The starting design is an antibody Fv that rests mainly through its light chain on FAD assembly factor SdhE from Candidatus Endolissoclinum faulkneri. All structures and binding effects described here are computed, and none comes from a measurement.

Target: MTKALEARKKQLRYRSTHTGSKDTELILGQFANKHLESLGESDLDKYEHLLNIEHNLLYRLITNKKIPDKELDTSVLQMLRMLTLNCIK

Starting design: VH: EVQLVESGGGLVQPGRSLTLSCGASGFTVSDYIMHWVRQAPGKGLEWVSGISGGDGSTGYADSVKGRFIISRDNAKNSLYLHMRSLTAEDTALYYCAKVDDDDDDDDQDLYYWGQGTLVTVSS VL: QSVLTQPPSVSAAPGQKVAISCSGSTSFIFIFIFSWYQQFPGTAPKLLLYDNNKRPSGIPDRFSGSKSGTSATLGITGLQTGDEAVYFCSTYYVYPIIALFGGGTKLTVL

Co-folded model of the target and the binder:
């Protein structure tokens, strides 16, 4: 794992806990703790893209209140949605 | 303007099948998230099934999964619940409900309800 | 085990206020967004509040909602005998589509 990759993950971890409302930060913080270290660069690109979208849209996507457009319906978004819903069976 | 009218309820024997219909007016069924919610006599509300607008993705409560199928017919502007392998535990008043998304396309709240159709499963 | 838990009944006198609680199980859902429904005997449920605290058109402001962590509260002030009904909390999601209801709370106005 390169120094650049480690620095990127550290930055994304910080952003996960400092980017929005309390609900958003709880979901993103749990995602970062559970998955961030195991993500490859392609999945990190997808996650960073989600963190860059408009905050209200991100909130609605990760709390399962909005069906994503195809461009946002990625494996990373599905992991985030699973954190919200993994106990609904 | 929006109206939902359920029909097809009745008395059925255990193990039999029944199809419920929900005729809709004032909107196009396939554009919106639609639900079936049931209420056993003297009991609370139990979500049964839902179908999304657009792609028609479906969801089912564990208690009906594998036995019930939700569907819609755009030509008749109607929602259906196909119920098989019925048991006494399926006895309930069945409501059809529509999510209101006037403020937002993905609004999940069940704003519009029909008056229900009664299903009684008894031998 | 129910995901949403409500007291079975509450009561208060006309003109008073009441709070109806709804507790979400943290074992099943990480984030809750609550709706509330009112149901009179022999009628369909009516949406009372959505997105935790928003009122649909036609719902008076004496009905209010709040959320604290995974719990929600429906507040009713200026109680009227016509408020006697069963009140349900609810939450749901679009992907996959699923909805959950609490067991309901019967409000008696004495």
């Amino acid at each position: 794992m390169t120094k650049a990759l480690e620095a990127r993950k550290k930055q994304l971890r910080y952003r996960s806990t400092h980017t929005g409302s309390k609900d958003t930060e709880l979901i993103l913080g749990q995602f970062a703790n559970k998955h961030l270290e195991s993500l490859g660069e392609s999945d990190l690109d997808k996650y960073e893209h989600l963190l860059n979208i408009e905050h209200n849209l991100l909130y609605r996507l990760i709390t399962n209140k909005k069906i994503p457009d195809k461009e946002l319906d990625t494996s990373v978004l599905q992991m985030l949605r699973m954190l919200t819903l993994n106990c609904i069976k | 303007e929006v109206q939902l009218v359920e029909s097809g309820g009745g008395l059925v024997q255990p193990g039999r099948s029944l199809t419920l219909s929900c005729g809709a007016s004032g909107f196009t069924v396939s554009d919106y998230i639609m639900h079936w919610v049931r209420q056993a006599p003297g009991k609370g509300l139990e979500w049964v099934s839902g179908i999304s607008g657009g792609d028609g993705s479906t969801g089912y409560a564990d208690s009906v999964k594998g036995r019930f199928i939700i569907s819609r017919d755009n030509a008749k502007n109607s929602l259906y619940l196909h119920m098989r392998s019925l048991t006494a535990e399926d006895t309930a008043l069945y409501y059809c409900a529509k999510v209101d998304d006037d403020d937002d396309d993905d609004d999940q709240d069940l704003y519009y309800w029909g008056q229900g159709t009664l299903v009684t499963v008894s031998s | 085990q129910s995901v949403l838990t409500q007291p079975p009944s509450v009561s208060a006198a006309p003109g008073q206020k009441v709070a109806i609680s709804c507790s979400g199980s943290t074992s099943f859902i990480f984030i809750f967004i609550f709706s509330w429904y009112q149901q009179f005997p022999g009628t369909a449920p009516k949406l009372l509040l959505y997105d935790n605290n928003k009122r649909p058109s036609g719902i008076p402001d004496r009905f209010s909602g709040s959320k604290s962590g995974t719990s929600a509260t429906l507040g009713i002030t200026g109680l009227q005998t016509g408020d006697e009904a069963v009140y349900f909390c609810s939450t749901y999601y679009v992907y996959p589509i699923i909805a959950l209801f609490g067991g309901g709370t019967k409000l008696t106005v004495l």

Binder residues carry the prefix H: or L: and are numbered sequentially along each chain; target residues have no prefix. In CDR-L1, L:F28 lies against C87, L:F30 against Q30, L:I31 against D23, L26 and I27, and L:I33 against K65. CDR-L3 follows the target loop from N64 to I67, with a main-chain hydrogen bond between L:V94 and N64, and also reaches R81, T84 and L85. Salt bridges join H:D106 to R60 and framework residue L:K67 to D23.

With L:F30→Y/L:I31→T in the first round, the binder is predicted to grip the target less well. The variant cannot be placed reliably, so its contacts are unknown. Both substitutions add a hydroxyl to CDR-L1, and threonine may be a poor partner for the nonpolar L26 and I27, but the two effects cannot be separated. The starting design remains the parent sequence.

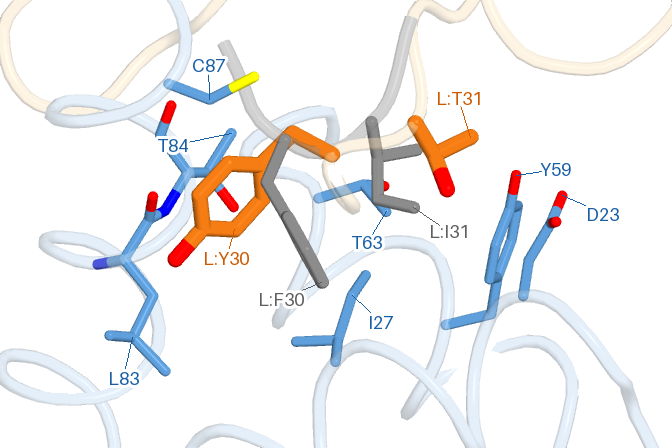
L:F30→Y/L:I31→T near D23, I27, T84 and C87, with old side chains gray, new ones orange and target residues blue. Dashes in these pictures mark polar contacts in a single prediction; the discussion ignores those that don't recur across predictions.

The pair L:F28→V/L:V94→W is a predicted loser for binding and is dropped. Again the complex is uncertain. Both original residues make main-chain hydrogen bonds, to C87 and N64 respectively. Such bonds need a close approach, which a bulky tryptophan could obstruct, although the smaller side chain at L:28 may also contribute.

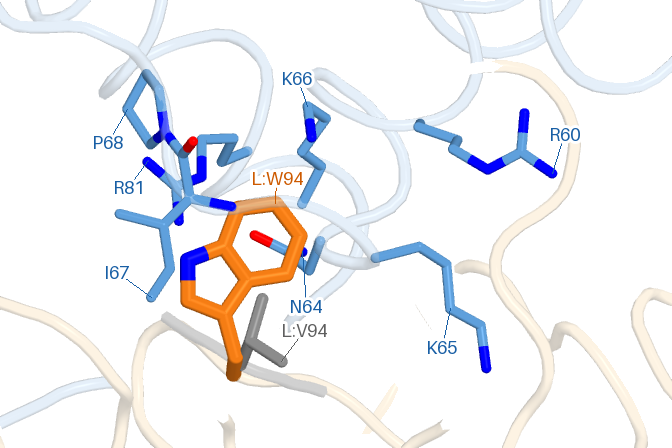
L:V94→W beside the target segment from N64 to P68.

Predicted binding strength for L:I33→V/L:Y93→F is higher than for the parent sequence, and both substitutions are carried forward. In CDR-L1, valine touches Y59 and T63 as well as K65. In CDR-L3, phenylalanine keeps the tyrosine's contacts with N64, T84 and L85, while its neighbours L:Y92 and L:V94 gain hydrogen bonds to K65 and N64. Removing a carbon and a hydroxyl may let the loops settle closer, though this round cannot divide the credit.

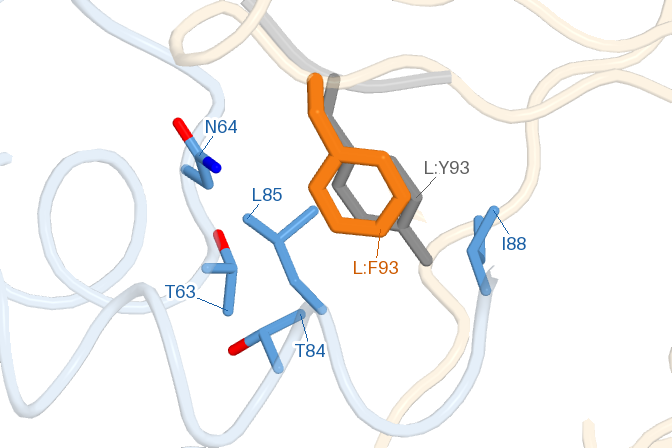
L:Y93→F with N64, T84, L85 and I88.

With L:F30→A, the modelled grip improves, and alanine joins the parent sequence. The phenylalanine had been lying against L26, Q30 and L83; alanine meets D23, L26 and I27 as the pose shifts. L:F28 moves onto L26 and I27, and L:S25 bonds to the C87 backbone, while L:I31 leaves D23 and L26. The large ring apparently hindered a better seating of the whole loop.

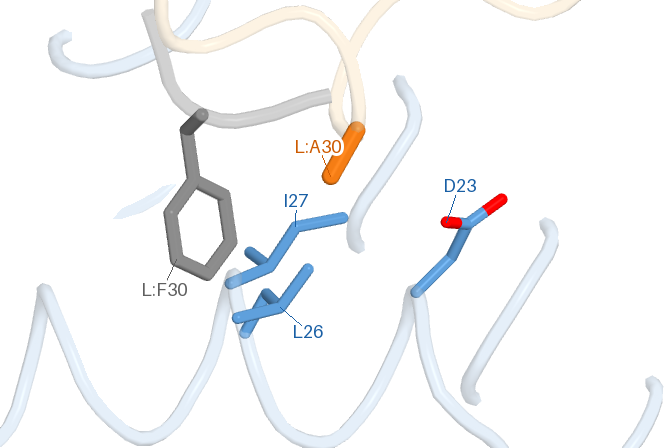
L:F30→A with D23, L26 and I27, the old binder laid onto the new pose.

L:V33→T/L:F93→Y counts as a heavy predicted loss and is discarded. No dependable structure emerges. Each substitution brings a hydroxyl into a packed site, one against Y59, T63 and K65, the other against N64, T84 and I88. Burying a polar group without a partner is costly, which could apply to either.

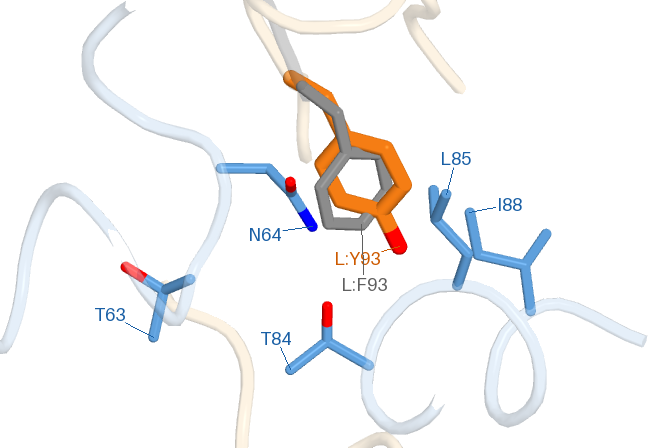
L:F93→Y with N64, T84, L85 and I88.

Computed binding for L:V33→I alone falls far below that of the parent sequence, so valine stays. Isoleucine touches the same Y59, T63 and K65, but farther along the loop L:A30 loses D23 and L26, and L:F28 loses I27. One extra carbon seems enough to disturb the fit, which suggests that valine contributed to the earlier paired gain.

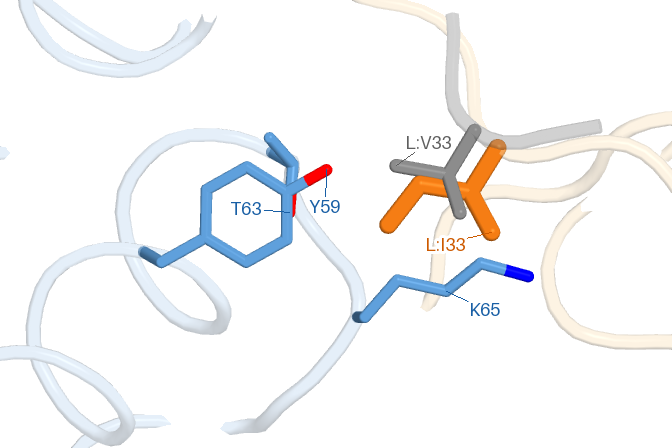
L:V33→I with Y59, T63 and K65.

With L:P96→V, the binder is expected to hold the target far more weakly, and proline is retained. The proline rests on L85, whereas the valine variant has no trustworthy placement. Since both side chains are small and nonpolar, the likelier cause is the loss of proline's backbone constraint, which may shape CDR-L3.

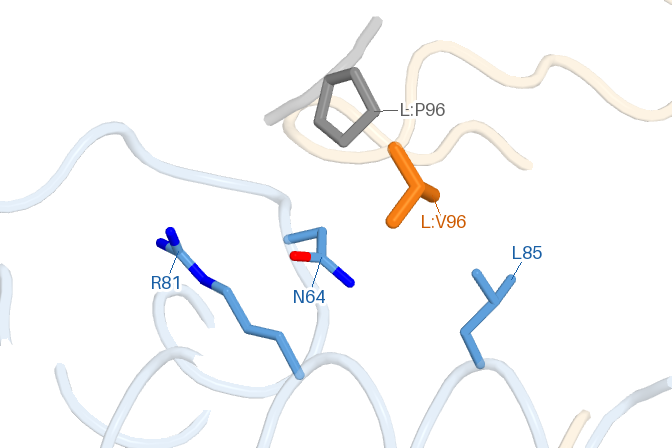
L:P96→V near N64, R81 and L85.

L:A30→F/L:I31→F is also a loser by a wide predicted margin and is set aside. The model leaves the binding mode unresolved. Two rings replace an alanine against D23, L26 and I27 and an isoleucine against I27, T84 and C87. Crowding is plausible, and it agrees with the earlier benefit of shrinking L:30.

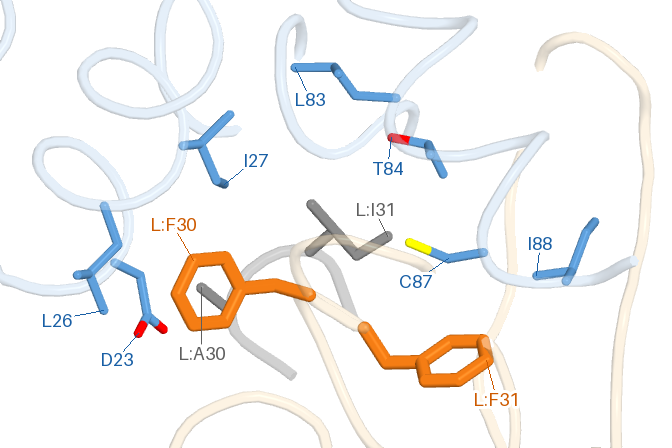
L:A30→F/L:I31→F near D23, L26, I27, T84 and C87, the variant laid onto the earlier pose.

Modelled affinity for L:F28→V/L:Y92→F is much lower than for the parent sequence, which stands. Valine touches C87 in place of L26, I27 and Q30, and L:S25 loses its bond to C87. At L:92, phenylalanine keeps the main-chain bond to K65 but no longer packs against it. Either substitution could be responsible, and new contacts elsewhere, including L:I31 with Y59, evidently do not compensate.

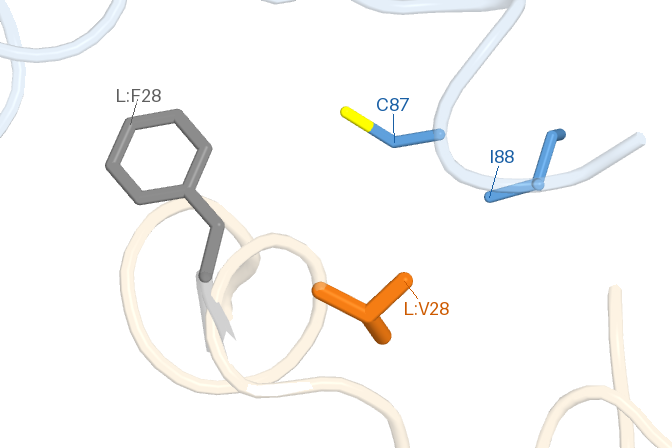
L:F28→V with C87 and I88, the old binder laid onto the new pose.

With H:V99→T/L:I31→V, the predicted grip tightens, and both enter the parent sequence. Position H:99, in CDR-H3, has no persistent target contact before or after. L:V31 keeps T84 and C87 but gives up I27; L:F32 gains C87, and L:N52 loses a hydrogen bond to Y59. A smaller nonpolar side chain may fit better, but an indirect heavy-chain effect cannot be excluded.

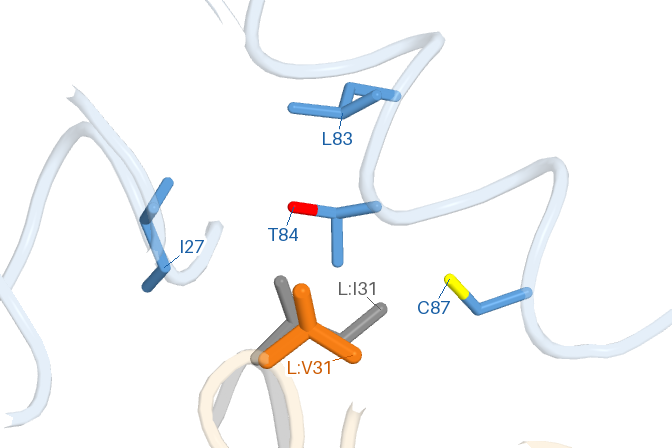
L:I31→V with I27, L83, T84 and C87.

The prediction makes L:F32→S/L:T91→I a severe loser, and it goes no further. The phenylalanine covers C87 and I88, whereas serine only grazes Y59. Position L:91 stays marginal, brushing I88 instead of K65. Framework residue L:V3 also leaves I88. Uncovering this nonpolar patch is a reasonable explanation, although neither substitution is tested alone.

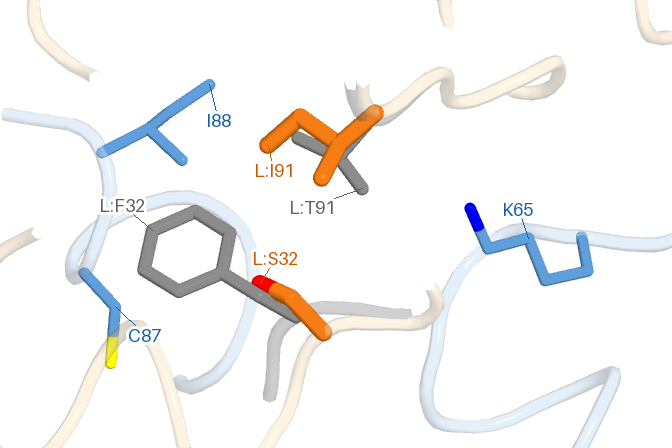
L:F32→S/L:T91→I with K65, C87 and I88.

Binding strength for L:V31→D is computed to be far lower, so the parent sequence is unchanged. The variant finds no convincing position on the target. A carboxylate replacing the valine against T84 and C87 would probably have to shed water near L26 and I27, and might also be repelled by D23.

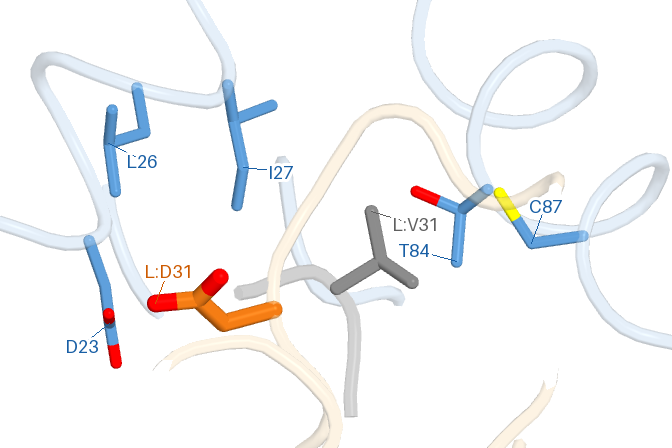
L:V31→D with D23, L26, I27, T84 and C87, the variant laid onto the earlier pose.

With L:V94→I, the binder grips much less well in the model, and valine is kept. Isoleucine preserves the main-chain bond to N64 and the packing on K65, K66 and I67. Elsewhere L:V3 loses I88 and L:F28 gains C87. These contacts do not explain so large a penalty; a tight size limit is one possibility.

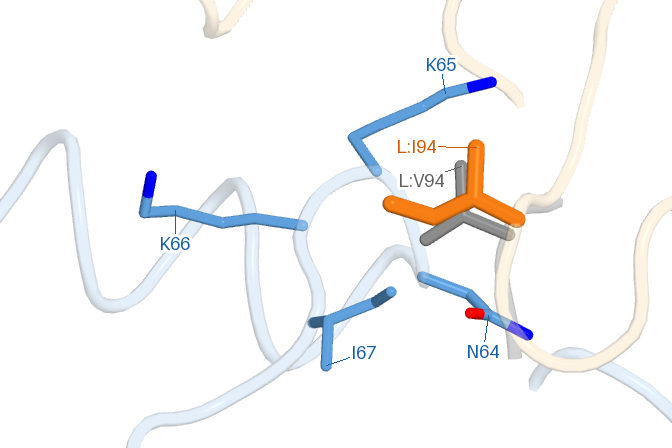
L:V94→I with N64, K65, K66 and I67.

L:F28→K comes out neutral for predicted binding and is not adopted in this round. Lysine abandons the ring's contacts with L26, I27 and Q30 and makes no lasting ones of its own. Some neighbouring contacts go too, but L:S27 and L:A30 take up C87, and L:I29 meets Q30. The loop seems able to trade one arrangement for another of similar value.

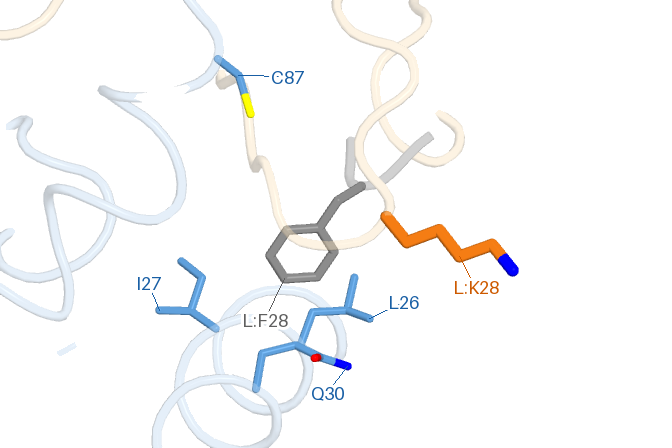
L:F28→K with L26, I27, Q30 and C87.

Expected affinity for H:D106→Y/L:D51→Y is far below that of the parent sequence, so both aspartates remain. H:Y106 lies against R60, as the aspartate did, but L:Y51 in CDR-L2 exchanges a salt bridge with R60 for packing on Y59. CDR-L1 contacts also rearrange. Removing two negative charges beside an arginine plausibly costs more than the rings return.

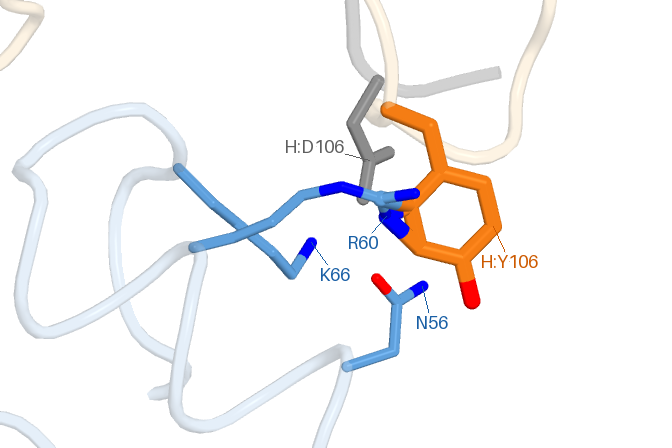
H:D106→Y with N56, R60 and K66.

With L:A30→I/L:D51→Q, the predicted hold weakens, and the pair is rejected. The pose shifts, isoleucine meets I27 and Q30 instead of D23 and L26, and glutamine makes only glancing contact with R60 where aspartate formed a salt bridge. Added bulk at L:30 and lost charge at L:51 each echo earlier setbacks, so either may be at work.

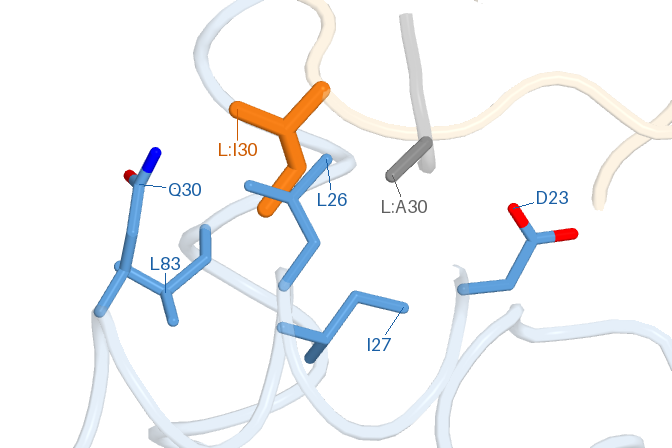
L:A30→I with D23, L26, I27, Q30 and L83.

L:F28→K/L:Y95→E is a predicted winner and becomes the parent sequence. Lysine again stays off the target. In CDR-L3, glutamate gives up the tyrosine's packing on P68, D73 and R81 and its hydrogen bond to D73, keeps the main-chain bond to N64, and forms a salt bridge with R81. Because L:F28→K alone was neutral in the same background, the gain probably comes from this charge pair, despite the nearby like charge of D73.

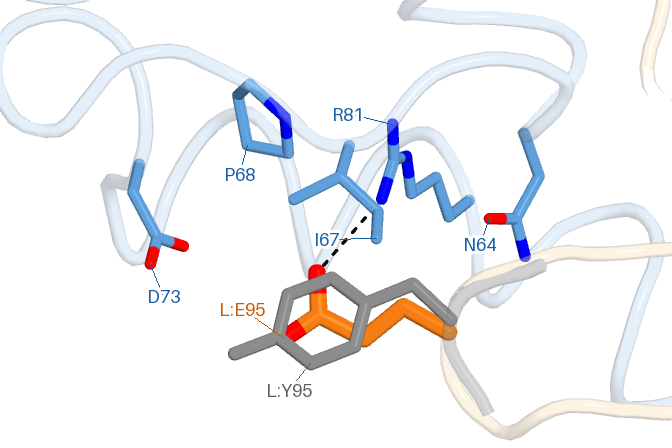
L:Y95→E with N64, I67, P68, D73 and R81.

This variant is the best overall, with a confidently modelled interface and far better predicted binding than the start. It carries H:V99→T/L:F28→K/L:F30→A/L:I31→V/L:I33→V/L:Y93→F/L:Y95→E.

Final design: VH: EVQLVESGGGLVQPGRSLTLSCGASGFTVSDYIMHWVRQAPGKGLEWVSGISGGDGSTGYADSVKGRFIISRDNAKNSLYLHMRSLTAEDTALYYCAKTDDDDDDDDQDLYYWGQGTLVTVSS VL: QSVLTQPPSVSAAPGQKVAISCSGSTSKIAVFVFSWYQQFPGTAPKLLLYDNNKRPSGIPDRFSGSKSGTSATLGITGLQTGDEAVYFCSTYFVEPIIALFGGGTKLTVL

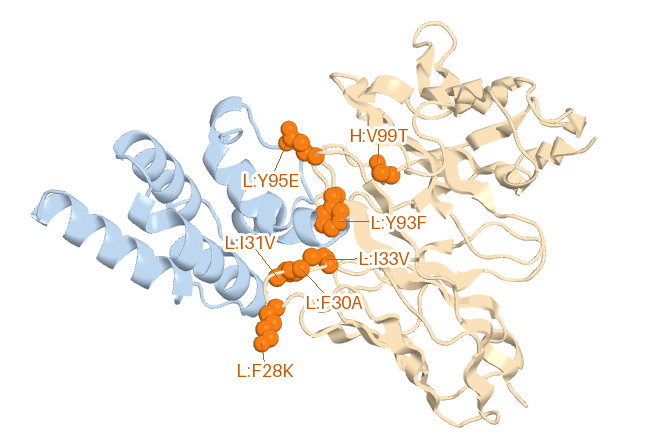
The whole final complex, with the target pale blue, the binder pale orange and side chains that differ from the start as orange spheres.

The predictions favor compact nonpolar side chains where CDR-L1 meets this target: alanine at L:30 beside T84 and C87, valine at L:31 against D23, L26 and I27, and valine at L:33 against Y59, T63 and K65. Phenylalanines at L:32 and L:93 cover the surface around T84 and I88. CDR-L3 is best served by L:Y92, L:V94 and L:P96, with main-chain bonds from the first two to K65 and N64. Charges appear useful where they have partners, as L:E95 has in R81, L:K67 in D23 and, in earlier models, L:D51 in R60. Position L:28 can do without a contact of its own.

The same predictions argue against enlarging L:30, L:31, L:33 or L:94, where at the last two even one added carbon is costly. They also discourage burying charge at L:31 or replacing the proline and, less certainly because the evidence comes from pairs, adding hydroxyls at the packed positions or removing the acidic residues near R60.